# Mutations at the interface of an antibody Fv and an HTH cro/C1-type domain-containing protein

Target, an HTH cro/C1-type domain-containing protein: MVLLRQLLGDVLRQLRLRQGRTLREVSAAARVSLGYLSEVERGQKEASSELLASICKALGVPLSHVLREVSDALALAELQHEPVMAGAPPEHERITSESIPATPEEITGEFRADMVAA

Starting antibody Fv: VH: EVQLVESGGGLVKPGGSLRLSCAASGFTLSSYIIHWVRQTPEKRLEWVATINPDGDEIYFPDSVKGRFTISRDNAKNSLYLQMNSLRAEDTAVYYCARITVYENIPGASATDVWGQGTTVTVSS VL: DIVMTQTPLSLSVTPGQPASISCKSSQRLLYGIGSVPVNWYLQKPGQSPQLLIYYVSNRASGVPDRFSGSGSGTDFTLKISRVEAEDVGVYYCMQDFGSDLTFGGGTKVEIK

Predicted starting complex, target first:
């Protein structure tokens, strides 16, 4: 069973690692403890909306970007646990269990983070 | 019961080396951030090392950077502090300590589980 | 480095009387949603440090309610409303602001 907090943690961790930043640097910038961020990244804690926004601000990415990556990861995991349904995208793609060519559901950009809070 | 036990302390000459061990019981060591903290003869407490759960982020203060290293053996549920080029000012009781994340304060954690300590004496 | 300055260096207290210990940080300490990462420890004779108070004012499990913490900004206080013989030891404040852990110099509490 795929847990949403595990996917969210993985996305946050990979974003941090791609930036070449340490757990200490990001936790300090997000103003959360080292232990808290470590547990969020490992899927052992689910971040509140306020703390998630602080972490995204520290990473320099919009929360919407993180949620889109989580949604894509979740969609892939759901395909691995269920048969592929008729009506897959018409694009002529390689067959792959690794590729999900489905058009992403657009979450409208109505999330306005007040990212001015320091 | 949750417990940490340090070992490996002793008397060593300046320039020498020691390897300290921290063994955990009642919890999985590699799921937590662990600190090493030392207490000088003057009773001052000083942070000396941190390791994260994955073991890929290890932090040291400038006073020991380049002389101390940290490693972990997950099969033994144990952590090691290798201390090289020891100086008289490294004389202390060395503790390992675990961070706990608190549910009642969002984003908060504290160092709450301490071992009993192991004594390192660096003396001619 | 965040310096934690702790006063007094020692207290000699008649049993049943209050005690107060001050800790000042060299800079403002603030986490996330206003949380302040200042903790208090007691080291009883012959023992390792034990957590009393975390994040300024939260008592650790099993800590009697005669212990209380307060403060904000740079100024933090531990109070013992009625000192008992078992409260003897050295008290340390500590900050855990993401980068390094730093401790106050300690306050020795004795019964007179």
């Amino acid at each position: 069973m795929v847990l949403l907090r595990q996917l969210l943690g993985d996305v946050l961790r990979q974003l941090r690692l791609r930036q070449g930043r340490t757990l200490r640097e990001v936790s300090a910038a997000a103003r959360v403890s080292l232990g808290y961020l470590s547990e969020v990244e490992r899927g052992q804690k689910e971040a509140s909306s306020e703390l998630l926004a602080s972490i995204c601000k520290a990473l320099g990415v919009p929360l919407s970007h993180v949620l889109r990556e989580v949604s894509d990861a979740l969609a892939l995991a759901e395909l691995q646990h269920e048969p592929v349904m008729a009506g897959a995208p018409p694009e002529h793609e390689r067959i792959t269990s690794e590729s999900i060519p489905a058009t992403p559901e657009e979450i409208t950009g109505e999330f306005r983070a007040d990212m001015v809070a320091a | 019961e949750v417990q940490l036990v340090e070992s490996g302390g002793g008397l060593v000459k300046p320039g020498g080396s020691l390897r300290l061990s921290c063994a955990a019981s009642g919890f999985t060591l590699s799921s937590y951030i662990i600190h090493w903290v030392r207490q000088t003869p003057e009773k001052r407490l000083e942070w000396v090392a941190t390791i994260n759960p994955d073991g890929d982020e290890i932090y040291f203060p400038d006073s020991v950077k380049g002389r101390f290293t940290i490693s972990r053996d997950n099969a033994k549920n144990s952590l090691y502090l290798q201390m090289n080029s020891l100086r008289a000012e490294d004389t202390a009781v060395y503790y390992c300590a675990r961070i706990t994340v608190y549910e009642n304060i969002p984003g908060a954690s504290a160092t709450d589980v301490w071992g009993q300590g192991t004594t390192v004496t660096v003396s001619s | 480095d965040i310096v934690m300055t702790q006063t007094p260096l020692s207290l000699s207290v008649t049993p049943g009387q209050p005690a107060s210990i001050s800790c000042k940080s060299s800079q403002r300490l603030l986490y996330g949603i206003g949380s302040v990462p200042v903790n208090w420890y007691l080291q009883k004779p012959g023992q390792s440090p034990q957590l009393l108070i975390y994040y300024v004012s939260n008592r650790a499990s099993g800590v009697p309610d005669r212990f209380s913490g307060s403060g904000s900004g740079t100024d933090f206080t531990l109070k013992i409303s009625r000192v008992e013989a078992e409260d003897v030891g050295v008290y340390y404040c500590m900050q855990d602001f993401g980068s390094d852990l730093t401790f106050g110099g300690g306050t020795k509490v004795e019964i007179k």

The site was largely helical and rich in basic residues. Target R13, R16, R42 and K45 formed salt bridges with acidic heavy-chain residues, while target R31 met the light chain. Target L23 and the stretch from V32 to Y36 offered nonpolar surface and hydrogen-bond partners. Numbering is sequential along each chain rather than by an antibody scheme.

All structures and outcomes were computed, and none was measured in a laboratory. Each mutant was built on and compared with the working design, the best one found up to that point.

## Heavy-chain S30→T and light-chain S99→D

As a result of these mutations, predicted affinity decreased. Heavy-chain T30 in CDR-H1 gained a backbone hydrogen bond to target R42, which serine had only grazed. Light-chain D99 in CDR-L3 kept the backbone bond to target R24 but formed no salt bridge. These contacts did not explain the decline.

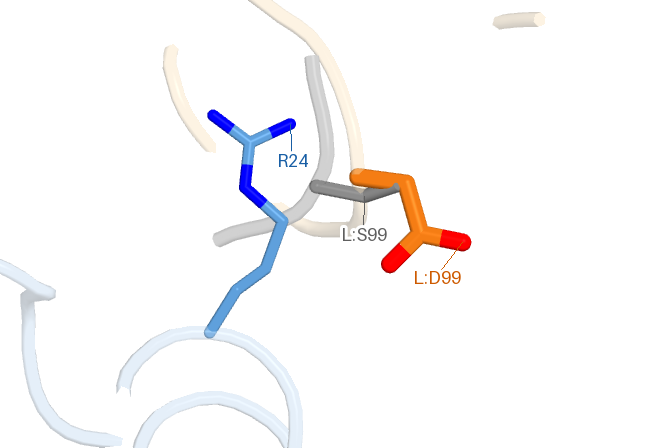
Light-chain S99→D beside target R24, with the old side chain in gray, the new one in orange and the target in blue. Each close-up shows one of several predicted models, with close polar atoms joined by dashes; the description keeps to bonds found in a majority of the models.

## Heavy-chain S109→D and light-chain G32→V

This pair was modeled next, and it appeared to enhance binding. In CDR-H3, D109 kept serine's hydrogen bond to target S33, added a backbone bond to it, bonded to the target G35 backbone and packed against both. Carboxylates are good acceptors for hydroxyls and backbone amides. In CDR-L1, V32 kept glycine's backbone bond to target R31 and added packing against target R31, L51 and S54. Either mutation could have driven the gain, and both entered the working design.

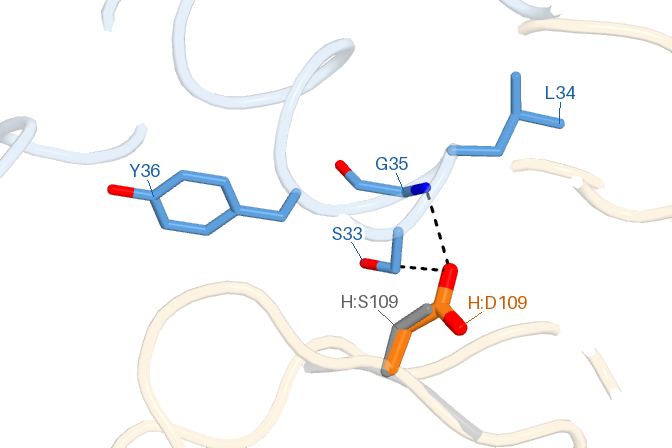
Heavy-chain S109→D with target S33, L34, G35 and Y36.

## Heavy-chain Y59→M

When the binder carried Y59→M, its predicted affinity fell sharply. The CDR-H2 tyrosine had rested against target T22, R24 and L34 and hydrogen-bonded to the R24 backbone. Methionine retained only the R24 packing, and the salt bridge from light-chain D100 to target R24 also disappeared. A flexible thioether apparently could not replace the ring and its hydroxyl.

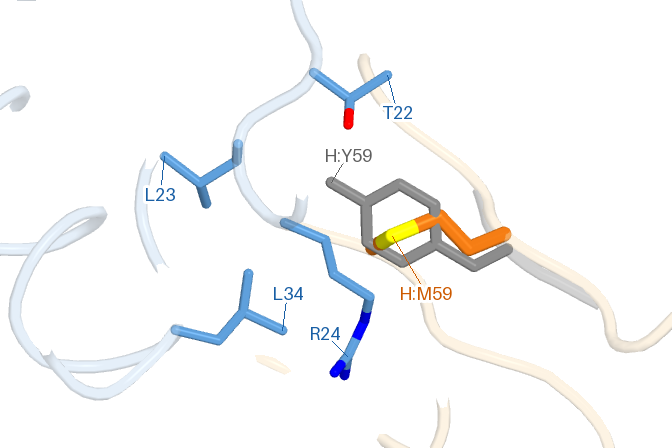
Heavy-chain Y59→M with target T22, L23, R24 and L34.

## Heavy-chain I33→W

Owing to I33→W, the modeled complex weakened. Isoleucine in CDR-H1 had touched target L34, whereas tryptophan also reached target L23 and hydrogen-bonded to S38. However, heavy-chain D54, E57 and V101 lost contacts with target R13, T22 and K45, respectively. The bulky indole may have disturbed the surrounding fit.

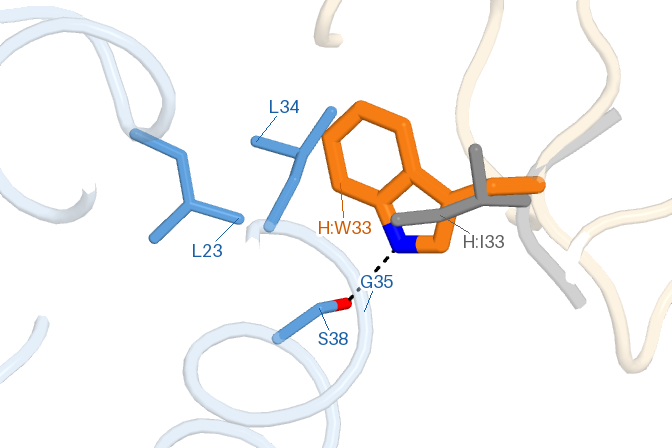
Heavy-chain I33→W with target L23, L34, G35 and S38.

## Heavy-chain E57→G

As a result of E57→G, computed affinity dropped steeply. The CDR-H2 glutamate had formed a salt bridge with target R16, packed against T22 and L23, and bonded to the L23 backbone. Glycine made no lasting contact. Heavy-chain D56 picked up target R16 but came close to the like-charged target E41, which probably made it a poor substitute.

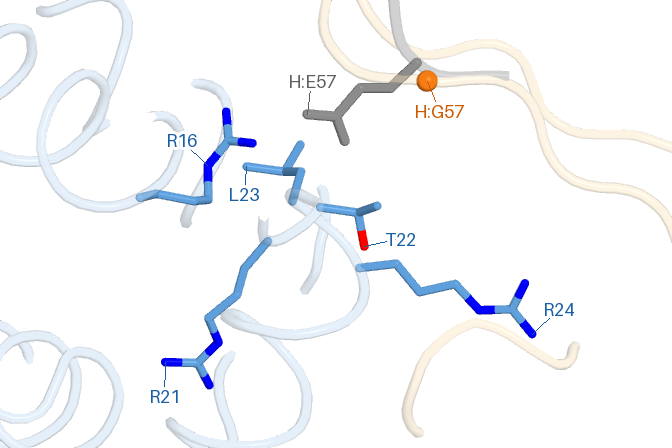
Heavy-chain E57→G with target R16, T22 and L23.

## Heavy-chain Y59→F and V101→R

Modeled together, these mutations appeared to impair binding severely. F59, lacking the hydroxyl, lost the bond to the target R24 backbone, and its contact with target L34 went too. In CDR-H3, valine had fitted against target G35, Y36, E39 and K45. Arginine formed a salt bridge with E39 but gave up the other packing and brought positive charge near K45. The separate costs were not resolved.

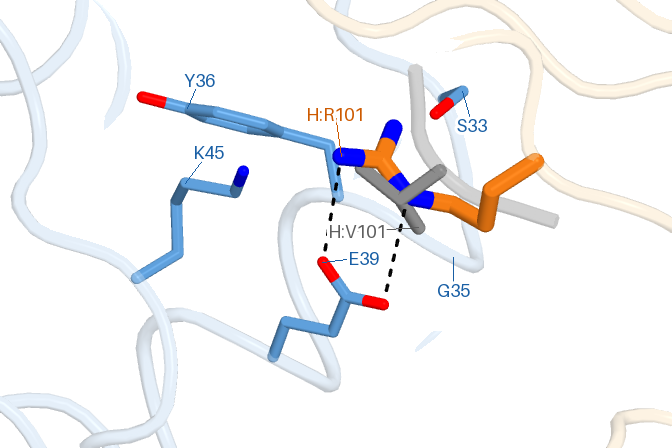
Heavy-chain V101→R with target G35, Y36, E39 and K45.

## Heavy-chain T50→Y and E103→W

With this pair in the binder, affinity was expected to fall sharply. Y50 in CDR-H2 pressed against target L34, which threonine had scarcely reached. W103 in CDR-H3 lay against target Y36 and K45 but forfeited glutamate's salt bridge to K45. The binder shifted, and heavy-chain Y59 lost its bond to target R24, suggesting that the original pose accommodated the pair poorly.

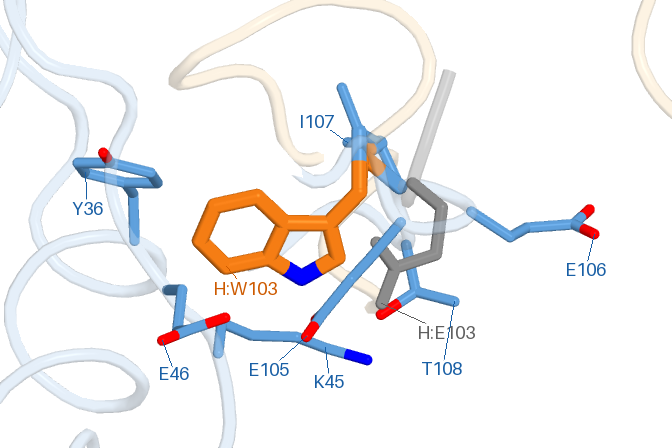
Heavy-chain E103→W with target Y36, K45 and E46, the old binder superimposed on the new pose.

## Heavy-chain G107→T and light-chain V32→G

Owing to these mutations, the complex was predicted to weaken. T107 in CDR-H3 gained packing against target V32 and L51 but lost glycine's backbone-to-backbone bond with target S33. Heavy-chain D109 also lost its backbone bond to S33. The light-chain reversion kept its bond to target R31 but removed valine's packing, so either change could have contributed.

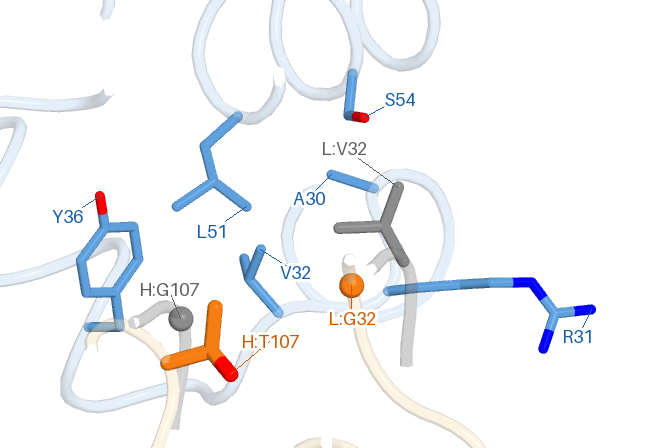
Heavy-chain G107→T and light-chain V32→G with target R31, V32, L51 and S54.

## Heavy-chain I33→M and D54→W

As a result of this pair, predicted affinity decreased. M33 touched target L34 as isoleucine had. In CDR-H2, W54 replaced aspartate's salt bridges to target R13 and R42 with packing alone. Lost charge pairing was a plausible cause, although the methionine's effect was not isolated.

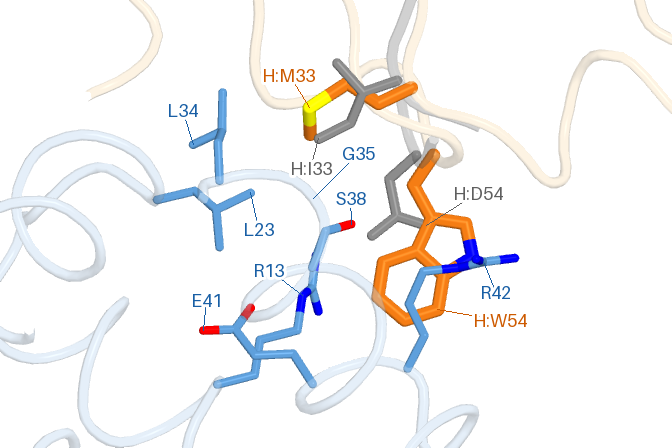
Heavy-chain D54→W and I33→M with target R13, L34, S38 and R42.

## Heavy-chain G107→I and light-chain Y31→Q

This mutant, when modeled, appeared to bind less well. I107 reached target V32, Y36 and L51, but the same backbone bonds to target S33 disappeared as with threonine. In CDR-L1, tyrosine had covered target R31, V32 and S33, whereas glutamine touched only R31. The added nonpolar contact apparently did not offset the other changes.

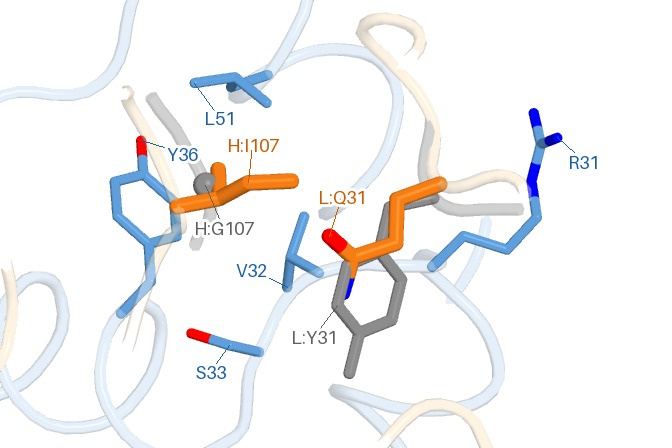
Heavy-chain G107→I and light-chain Y31→Q with target R31, V32, S33, Y36 and L51.

## Heavy-chain P53→W and G107→L

When the binder carried both mutations, its computed affinity fell steeply. W53 in CDR-H2 kept proline's contact with target R42 and hydrogen-bonded to target S38. L107 packed as isoleucine had and lost the same S33 bonds. The recurring loss suggested that glycine let the loop lie close to the target, though position 107 was never mutated alone.

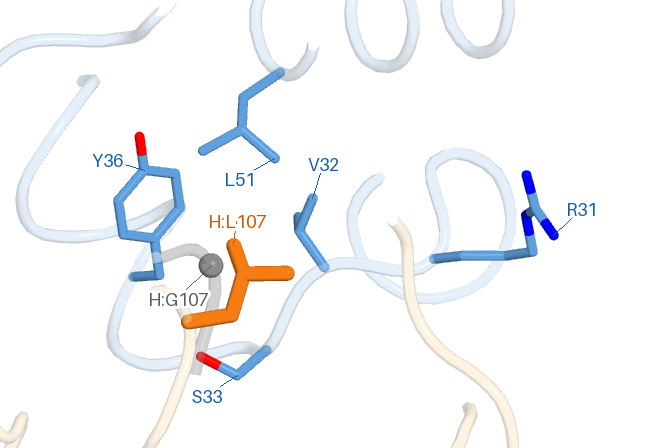
Heavy-chain G107→L with target V32, S33, Y36 and L51.

## Light-chain L30→V and Y31→K

Owing to these CDR-L1 mutations, the modeled complex weakened. V30 gained a backbone bond to target R31, which leucine had only brushed. K31 kept tyrosine's contact with R31 but lost target V32 and S33, and light-chain V32 parted from target S54. Placing lysine beside an arginine may have been unfavorable.

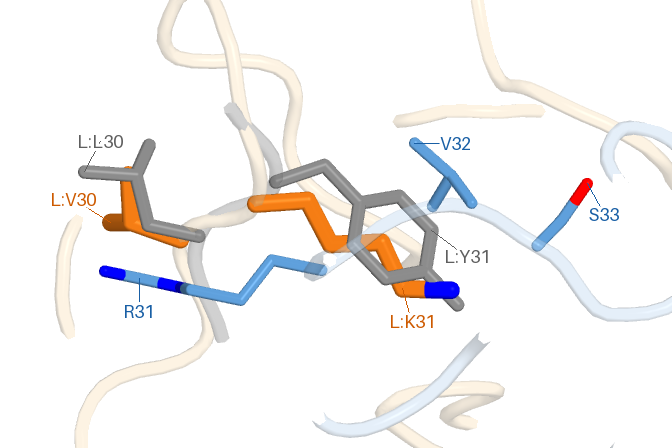
Light-chain Y31→K and L30→V with target R31, V32 and S33, the old binder superimposed on the new pose.

## Heavy-chain P53→Y

As a result of P53→Y, predicted affinity declined. Tyrosine retained the contact with target R42, added packing against L23 and S38, and hydrogen-bonded to R13 and E41. Meanwhile, heavy-chain Y59 lost target L34. The richer contacts did not account for the outcome; proline's rigidity may have helped shape CDR-H2.

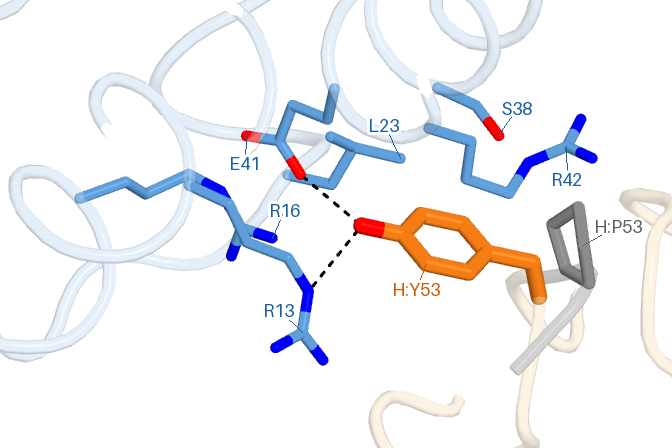
Heavy-chain P53→Y with target R13, L23, S38, E41 and R42.

## Heavy-chain Y59→A and D109→K

Modeling this pair indicated severely impaired binding. No reliable pose emerged, so new contacts could not be assigned. Alanine removed the ring that had covered target T22, R24 and L34, and lysine reversed the charge that had faced target S33 and G35. Both changes plausibly removed anchors.

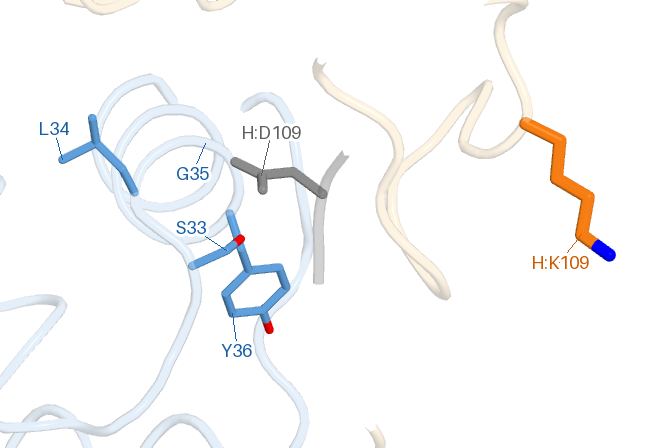
Heavy-chain D109→K with target S33 through Y36, the mutant superimposed on the earlier design's pose.

## Heavy-chain N52→L

When the binder carried N52→L, its predicted affinity rose. The CDR-H2 asparagine had hardly reached target L23, whereas leucine settled against both L23 and L34. Matching these nonpolar residues apparently outweighed the loss of heavy-chain D54's salt bridge to target R13 and light-chain S99's contact with target L34. The mutation joined the working design.

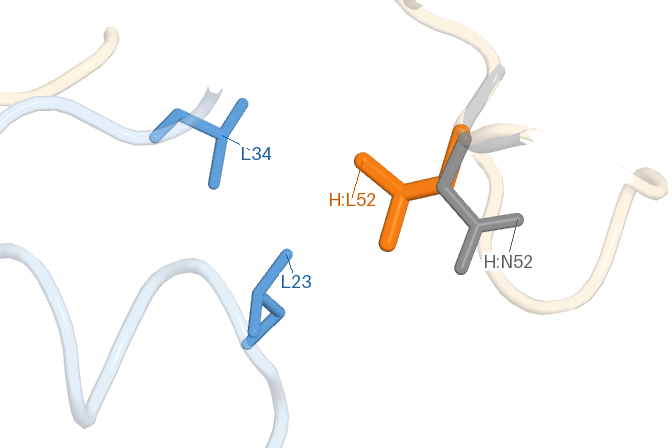
Heavy-chain N52→L with target L23 and L34.

## Heavy-chain Y102→L and light-chain Y31→D

Owing to this pair, the complex was predicted to strengthen. Neither tyrosine nor leucine at CDR-H3 position 102 made a stable target contact. Light-chain D31 gave up tyrosine's packing against target R31, V32 and S33 and only skimmed R31, so the contacts did not explain the gain. An acid near that arginine might have helped where glutamine and lysine had not, but each came with another mutation. Both changes were kept.

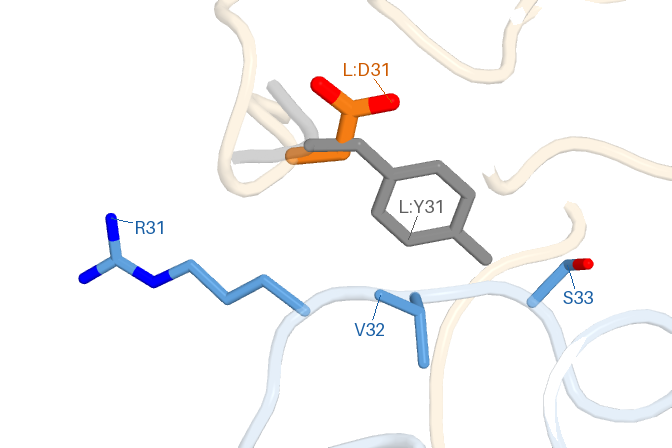
Light-chain Y31→D with target R31, V32 and S33.

## The final design and the target's preferences

The best design combined heavy-chain N52→L, Y102→L and S109→D with light-chain Y31→D and G32→V. It was predicted to bind far better than the starting Fv, and its interface was modeled with confidence.

Final Fv: VH: EVQLVESGGGLVKPGGSLRLSCAASGFTLSSYIIHWVRQTPEKRLEWVATILPDGDEIYFPDSVKGRFTISRDNAKNSLYLQMNSLRAEDTAVYYCARITVLENIPGADATDVWGQGTTVTVSS VL: DIVMTQTPLSLSVTPGQPASISCKSSQRLLDVIGSVPVNWYLQKPGQSPQLLIYYVSNRASGVPDRFSGSGSGTDFTLKISRVEAEDVGVYYCMQDFGSDLTFGGGTKVEIK

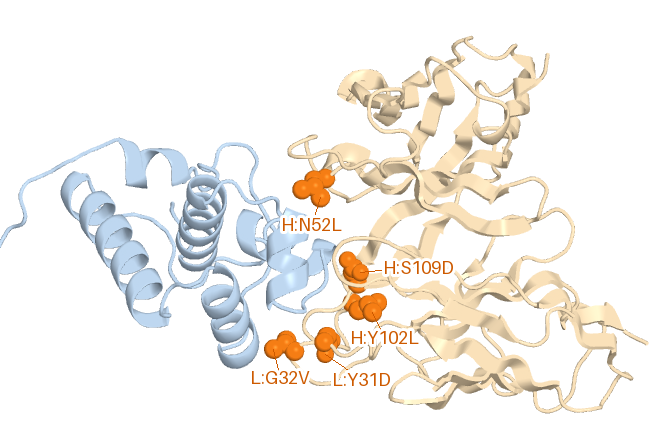
The whole final complex, with the target in pale blue, the binder in pale orange and side chains that differ from the start as orange spheres.

The predictions favored acidic residues facing the target's basic ones, with heavy-chain D56, E57 and E103 pairing with target R13, R16 and K45. Around target L23 and L34, they favored medium-sized aliphatic side chains at heavy-chain 33 and 52 and a tyrosine at 59. Single mutations gave the clearest support to heavy-chain L52, E57 and Y59.

Along target S33 to Y36, the favored heavy-chain arrangement was a compact valine at 101, glycine at 107 and a hydrogen-bonding aspartate at 109. Near target R31, it was light-chain valine at 32 and possibly an acid at 31. These preferences rested on paired mutations and were less certain.

The predictions disfavored large aromatics in place of heavy-chain I33 or P53, as well as mutants that added positive charge or a side chain at heavy-chain 107. Extra contacts often failed to help when they came at the expense of existing ones, particularly the backbone hydrogen bonds with target R24 and S33.